Biochemist: What is the target, and where does the binder sit?

Structural biologist: It is an AMP-binding enzyme C-terminal domain-containing protein from Micrurus, possibly just one domain of it. A 63-residue minibinder lays two helices across a largely hydrophobic patch of strands and helix, bordered by loops bearing charged residues. All the structures and binding outcomes here are computed predictions, not measurements.

Biochemist: The target sequence is: MDLFMFQNKHEAVAESAVIGYPHKIKGEGAYAFIVLKKGFKLSQENLASELQSLVSKEIAKYAAPDHVQVARHLPKTRSGKIMRRVLKNIVENKADELGDLTTLDDHDTVKEIIEGHKKLLQKDQSQ

The starting binder is: SKLSEESKAIVEVALVIFKNMKEVYEEPLKQKGGDDDSEEIRALIAATERAIKILTAILKADQ

Predicted starting complex, target first:
Amino acid sequence: MDLFMFQNKHEAVAESAVIGYPHKIKGEGAYAFIVLKKGFKLSQENLASELQSLVSKEIAKYAAPDHVQVARHLPKTRSGKIMRRVLKNIVENKADELGDLTTLDDHDTVKEIIEGHKKLLQKDQSQ
Amino acid sequence: SKLSEESKAIVEVALVIFKNMKEVYEEPLKQKGGDDDSEEIRALIAATERAIKILTAILKADQ
């Protein structure tokens, strides 16, 4: 059976990336980044809340992604590949260890993602 | 019974997230000599597959 035959086009999502990271309890955590298509407005907080509610009721609390960030853009090389290495370092709180960024198309994107990550961590600590 | 535009968008985003999560969780299992044959990763994959099935059914029923 060819699993890609069941993939659907997603009208709300322009781009996405999920980054795996070591997790003390689950073994591997999941951090999701979503770029919405123009015209769609979903707050990051509402999306995270609705995902958690839907998954907890129908599946299991541990199955939800551990973090969700809605971003304007994802970091890409000039060839258009998402730079998952950069995202993984940010997720693991190694933003000072990004290495050589000269191949990045847009350095402001990285700064925005780092700030979004910091805001998510601040909200988690205030709970 | 019909989803609002916002709810449909949330389900669509969720489906993309879970499909990507499945790929992330399966990566350790593909590597020979990897040290994670853990029940935790397999449980995550199974839960992710259930999420994909449920979300797909929700979108199909909304048509």

I'll mark target residues as such; all others are the binder's. Trial 1 makes E12S and A14F in the first helix. E12 hydrogen-bonds to the backbone of target A12, and A14 touches target L51. What happens?

Structural biologist: The design ranks far worse. S12 only grazes the target, while F14 meets target L47, E50, L51 and L54. The lost bond or crowding by the ring could be responsible.

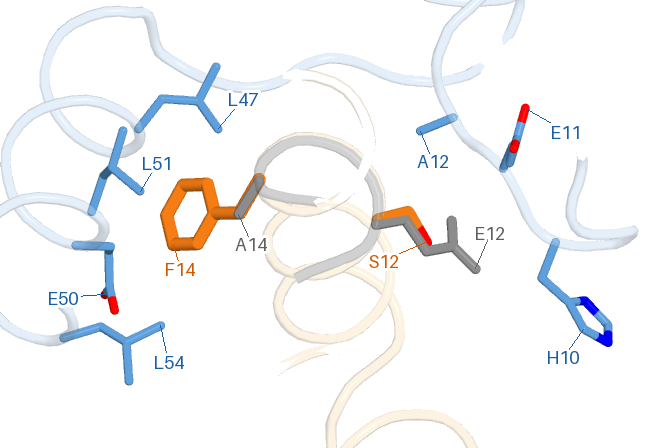
E12S and A14F near target A12 and L51, with old side chains gray, new ones orange and target residues blue. Only one of the repeated predictions is pictured each time, with dashes for its possible hydrogen bonds; some don't hold up in repeat predictions, and the text doesn't count them.

Biochemist: Trial 2 combines E12F, V13M and I17L. Besides E12's bond, V13 contacts target V13, I34 and L47, and I17 contacts target A32, I34 and P65.

Structural biologist: It is predicted to bind far worse. The binder cannot be placed reliably, so there are no contacts to explain why.

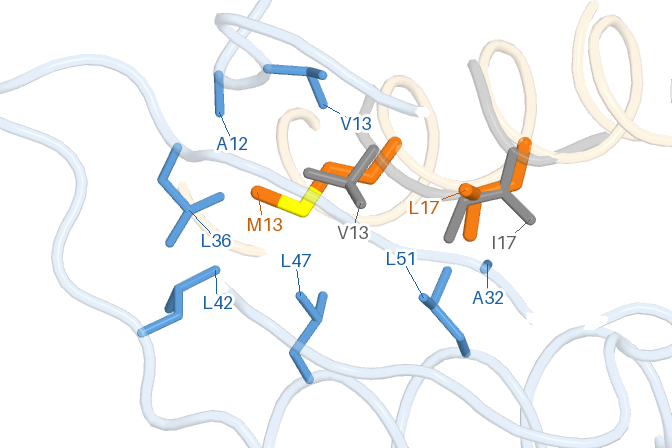
V13M and I17L amid target V13, A32, L47 and L51.

Biochemist: Trial 3 has V16I, L44M and I54V. V16 touches target H10 and V13; in the second helix, L44 touches target K26 and Y62, and I54 target I59.

Structural biologist: This ranks worse than the start. I16 keeps its partners, but M44 loses target K26 and V54 has no stable contact. Thinner packing along the second helix may be the cost.

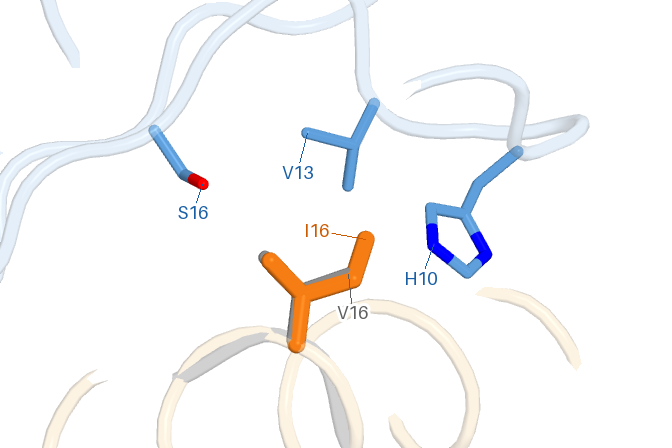
V16I beside target H10, V13 and S16.

Biochemist: Trial 4 makes E5R, V11H and V13I. E5 and V11 lack steady partners, while V13 sits against target V13, I34 and L47.

Structural biologist: It ranks better and becomes the running best. R5 lies against target F40, H11 reaches target L54, and I13 adds target A12, L36 and L51. Isoleucine's extra carbon plausibly fills hydrophobic space, though no substitution is tested alone.

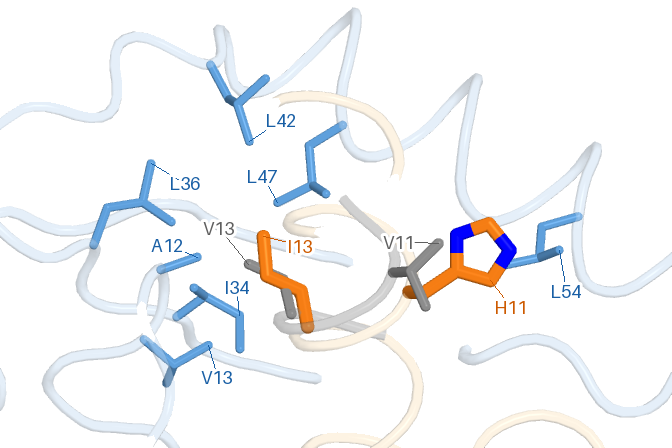
V13I and V11H with target I34, L36, L47 and L54.

Biochemist: Trial 5 pairs I17V with E40R. I17 rests on target A32, I34 and P65, and E40 just brushes target K26.

Structural biologist: The pair is predicted to bind better, and both carry forward. V17 keeps those partners and adds target L51. R40 contacts target I25 and K26 and hydrogen-bonds to the backbone of target K24 and I25. Valine may let the helix settle while arginine fastens the loop.

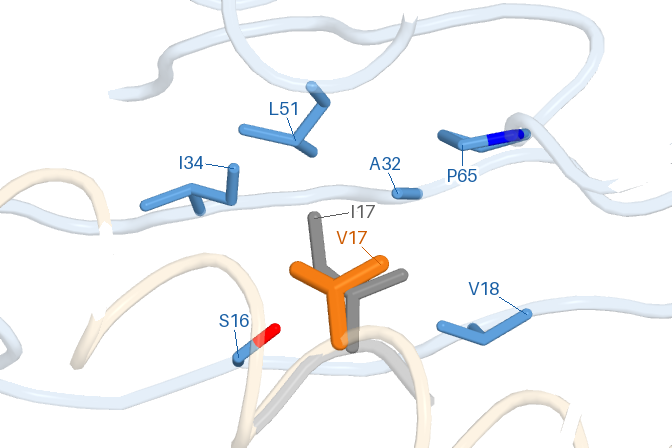
I17V among target A32, I34, L51 and P65.

Biochemist: What about trial 6, R5A and M21I? R5 touches target F40, and M21 touches target V18, A30 and P65.

Structural biologist: Against the running best, it ranks far worse. A5 loses target F40. I21 keeps methionine's partners, but V17 loses target L51 and Y25 loses target A30, so branching at 21 may disturb the neighbors.

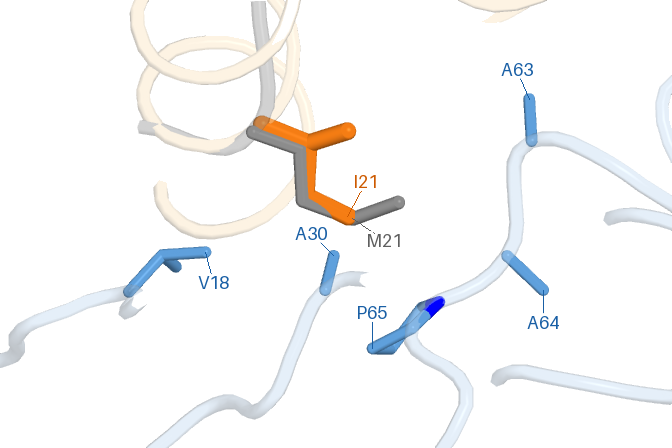
M21I facing target V18, A30 and P65.

Biochemist: Trial 7 makes N20E and K32R. N20 leans on target V18; K32, in a loop, has no lasting contact.

Structural biologist: It ranks about the same, so neither is kept. E20 hydrogen-bonds to target S16 and the backbone of target V18, while R32 stays free. The cost of stripping water from glutamate may cancel those bonds.

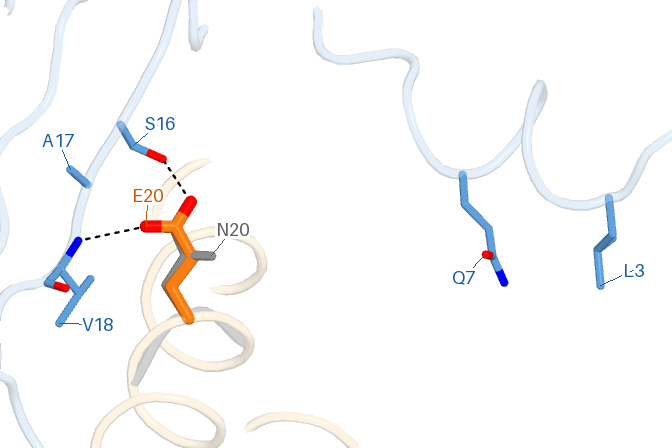
N20E near target S16, A17 and V18.

Biochemist: Trial 8 brings R5P, V17I and F18Y. R5 meets target F40; V17 meets target A32, I34, L51 and P65; F18 meets target V55, A64 and P65.

Structural biologist: This one is predicted to bind worse. Y18 bonds to the backbone of target A63, but P5 loses target F40, and both I17 and A14 lose target L51. The lost packing may outweigh the bond.

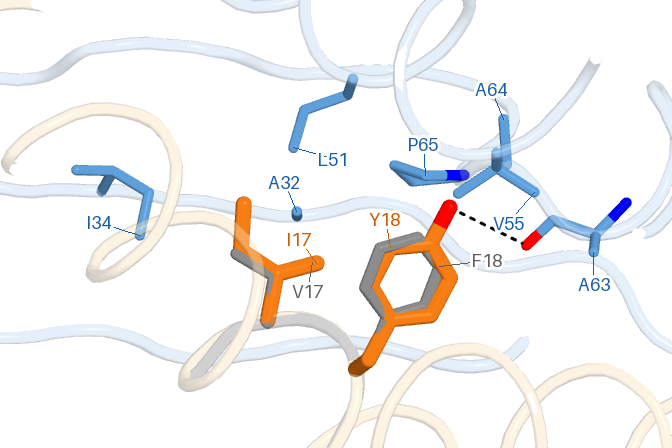
V17I and F18Y with target L51, V55, A63 and P65.

Biochemist: Trial 9 is A9S, K19E and R40L. A9 touches target F40, K19 has no regular partner, and R40 holds the target's K24–K26 loop.

Structural biologist: It ranks worse. Contacts at 9 and 19 are unchanged, but L40 retains only target K26. Leucine's side chain cannot hydrogen-bond to the loop, which probably contributes.

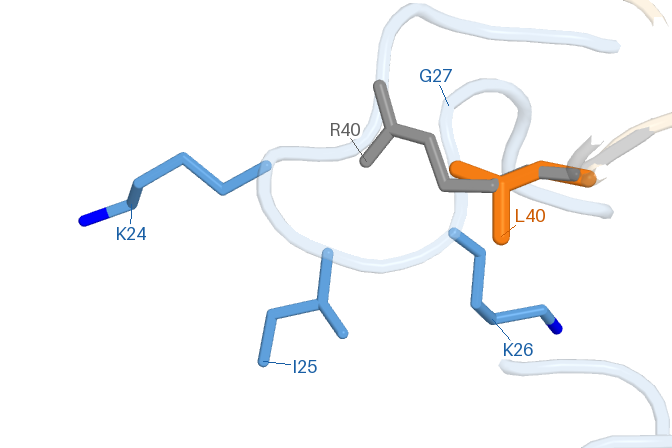
R40L beside target K24, I25 and K26.

Biochemist: Trial 10 makes K19W, Y25L and R40Q. K19 is free, Y25 lies on target E28 and A30, and R40 holds that loop.

Structural biologist: The combination is predicted to bind far worse. W19 finds target F6, but L25 and Q40 make no persistent contact, suggesting that this end of the interface loosens.

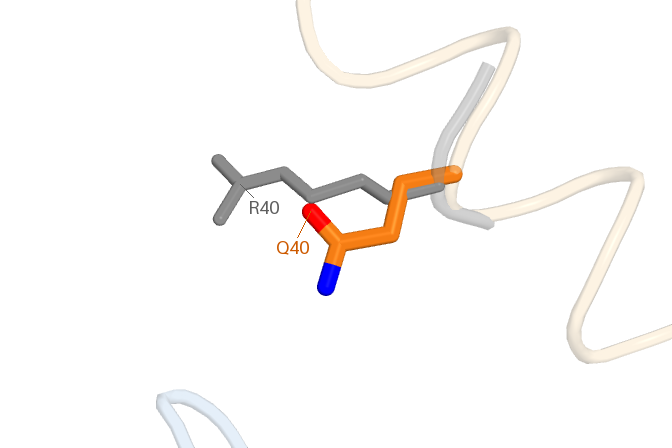
R40Q, with the old binder laid onto the new pose and no target residue near enough to draw.

Biochemist: Trial 11 has R40Y, I41E and L44D. Beside R40's loop contacts, I41 touches target E28, and L44 touches target K26 and Y62.

Structural biologist: That ranks worse. None of the new side chains engages the target steadily. The acids remove hydrophobic surface and may be repelled by target E28.

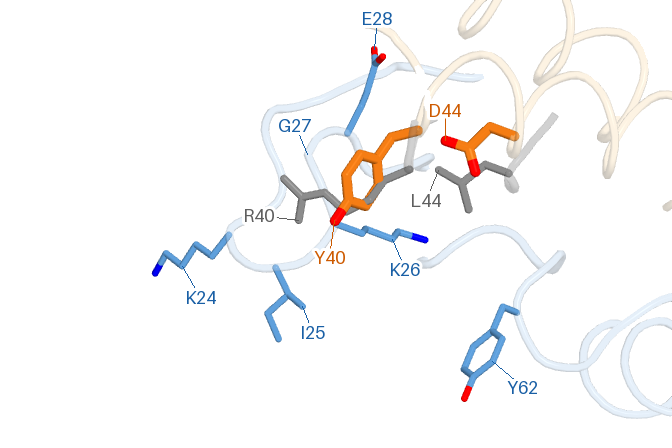
R40Y and L44D with target K26, E28 and Y62.

Biochemist: Trial 12 combines H11Y, F18Y and N20E. H11 contacts target L54, F18 target V55, A64 and P65, and N20 target V18.

Structural biologist: It is predicted to bind worse. Y11 keeps its partner, Y18 bonds to the backbone of target L51, and E20 bonds as before. However, A14 and V17 lose target L51, and V17 also loses target P65. New hydrogen bonds again seem not to repay lost packing.

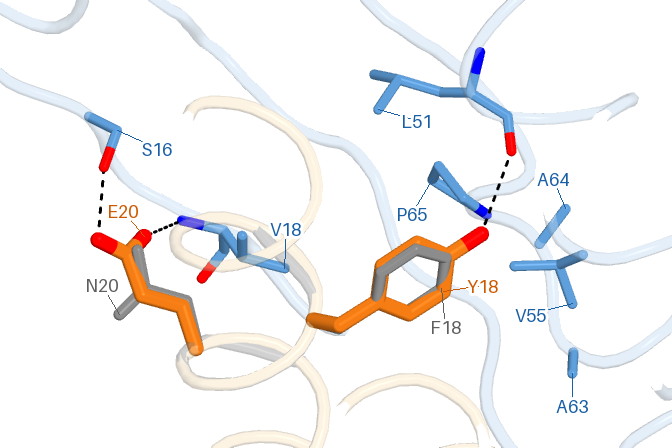
F18Y and N20E near target S16, V18, L51 and V55.

Biochemist: Trial 13 makes I13V, F18Y and L55F. I13 touches target A12, V13, I34 and L47, F18 sits as before, and L55 skims target L54.

Structural biologist: The ranking is essentially unchanged, and the running best stays. V13 trades target A12 for target L51, Y18 repeats its bond to target L51, and F55 covers target L54 and V55. Gains and losses may balance.

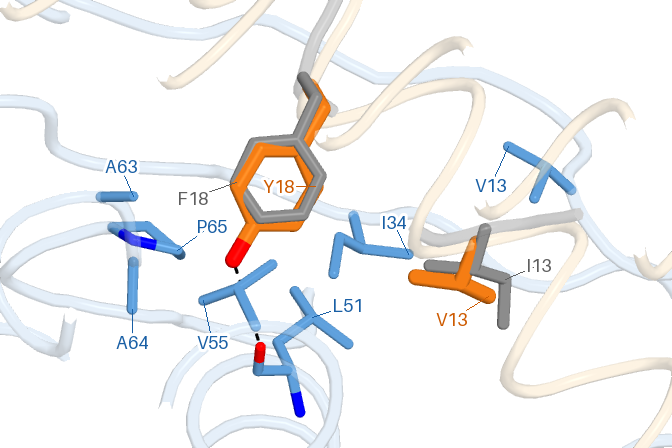
I13V and F18Y among target V13, I34, L51 and V55.

Biochemist: Trial 14 is V24I, R40Q and I54F. V24 touches target V18, R40 holds the target loop, and I54 touches target E58 and I59.

Structural biologist: It ranks about level and is not kept. I24 and F54 retain those partners. This time Q40 bonds to the backbone of target I25 and K26, so glutamine may stand in for arginine when it reaches the loop.

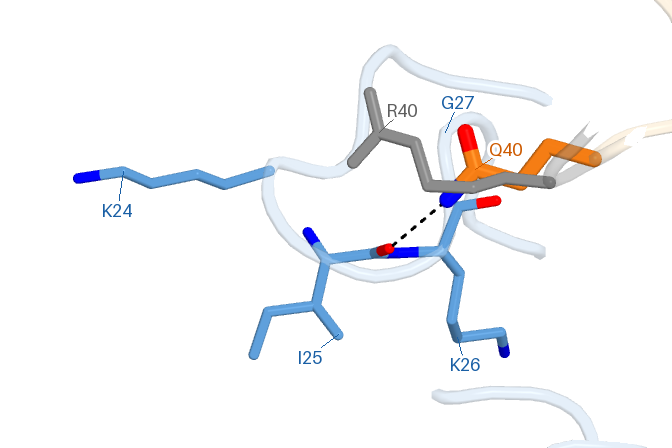
R40Q alongside target K24, I25 and K26.

Biochemist: Trial 15 brings E12H, Y25L and I54F. E12 now only grazes target H10, E11 and A12. Y25 contacts target E28 and A30, and I54 target E58 and I59.

Structural biologist: Here the design ranks worse. H12 rests on target H10 and F54 keeps its partners, but L25 lacks target A30. Both designs with Y25L fall back, hinting that the ring matters, though other substitutions accompany it.

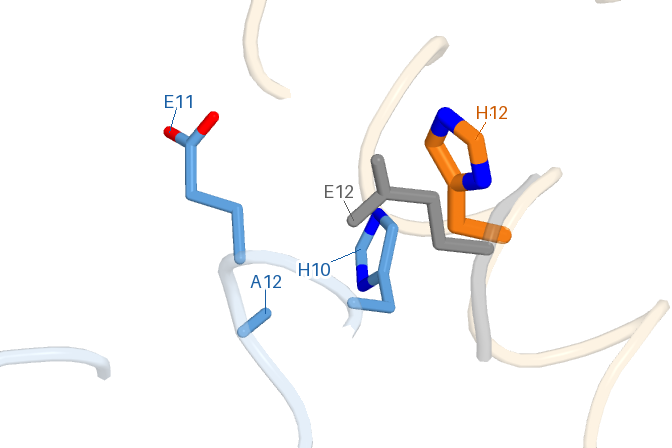
E12H next to target H10, E11 and A12.

Biochemist: Trial 16 makes K32R, D37V and I54L. K32 is free, D37 lightly brushes target G27, and I54 contacts target E58 and I59.

Structural biologist: It is predicted to bind better, and all three are kept. Their partners stay the same, so the contacts don't explain the gain. Leucine's preference for helices is one possible contribution.

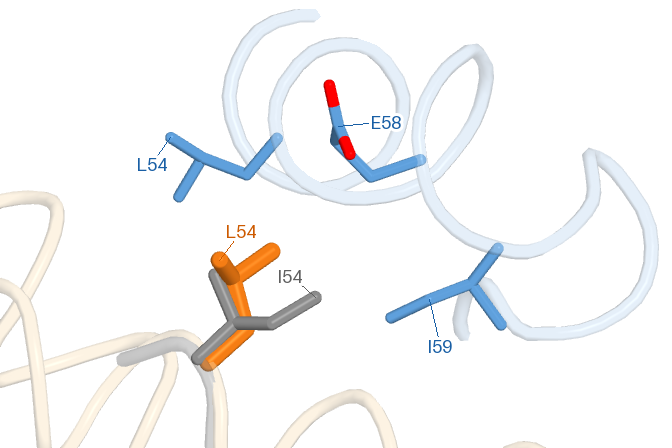
Binder I54L beside target L54, E58 and I59.

Biochemist: Which design is best overall?

Structural biologist: That one, which ranks far better than the start and has a confidently predicted interface. It carries E5R, V11H, V13I, I17V, K32R, D37V, E40R and I54L.

Its sequence is: SKLSRESKAIHEIALVVFKNMKEVYEEPLKQRGGDDVSERIRALIAATERAIKLLTAILKADQ

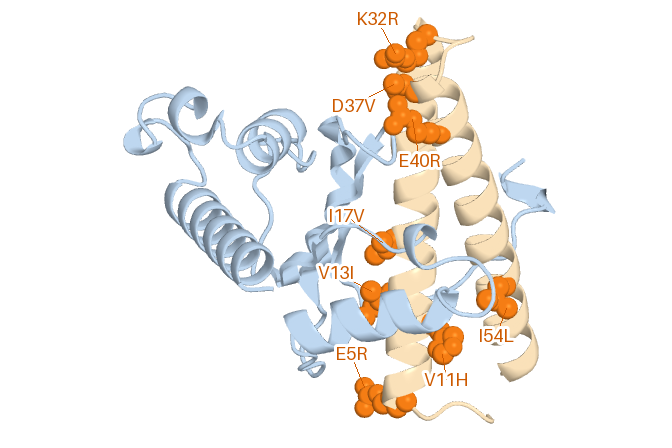
The final complex, with target pale blue, binder pale orange and side chains that differ from the start as orange spheres.

Biochemist: So what does this target want from a binder?

Structural biologist: The substitutions come in groups, so individual preferences are inferences. The predictions favor a closely fitted hydrophobic face on the first helix: isoleucine or valine at 13 against target I34, small A14 and V17 against target L51, F18 against target V55, and flexible M21 over target V18 and A30. At the edges they favor R5 on target F40, H11 on target L54, and aromatic Y25 on target E28 and A30.

On the second helix, they favor a long, flexible hydrogen-bond donor at 40 that reaches the target's K24–K26 backbone, nonpolar I41 and L44 near target E28 and Y62, and leucine at 54 against target I59.

They disfavor designs with a bulky ring at 14, isoleucine at 21, leucine at 25, or acids at 41 and 44. Extra hydrogen bonds at 18 or 20 bring no predicted gain in these combinations, and designs that give up the packing of positions 14 and 17 on target L51 consistently rank worse.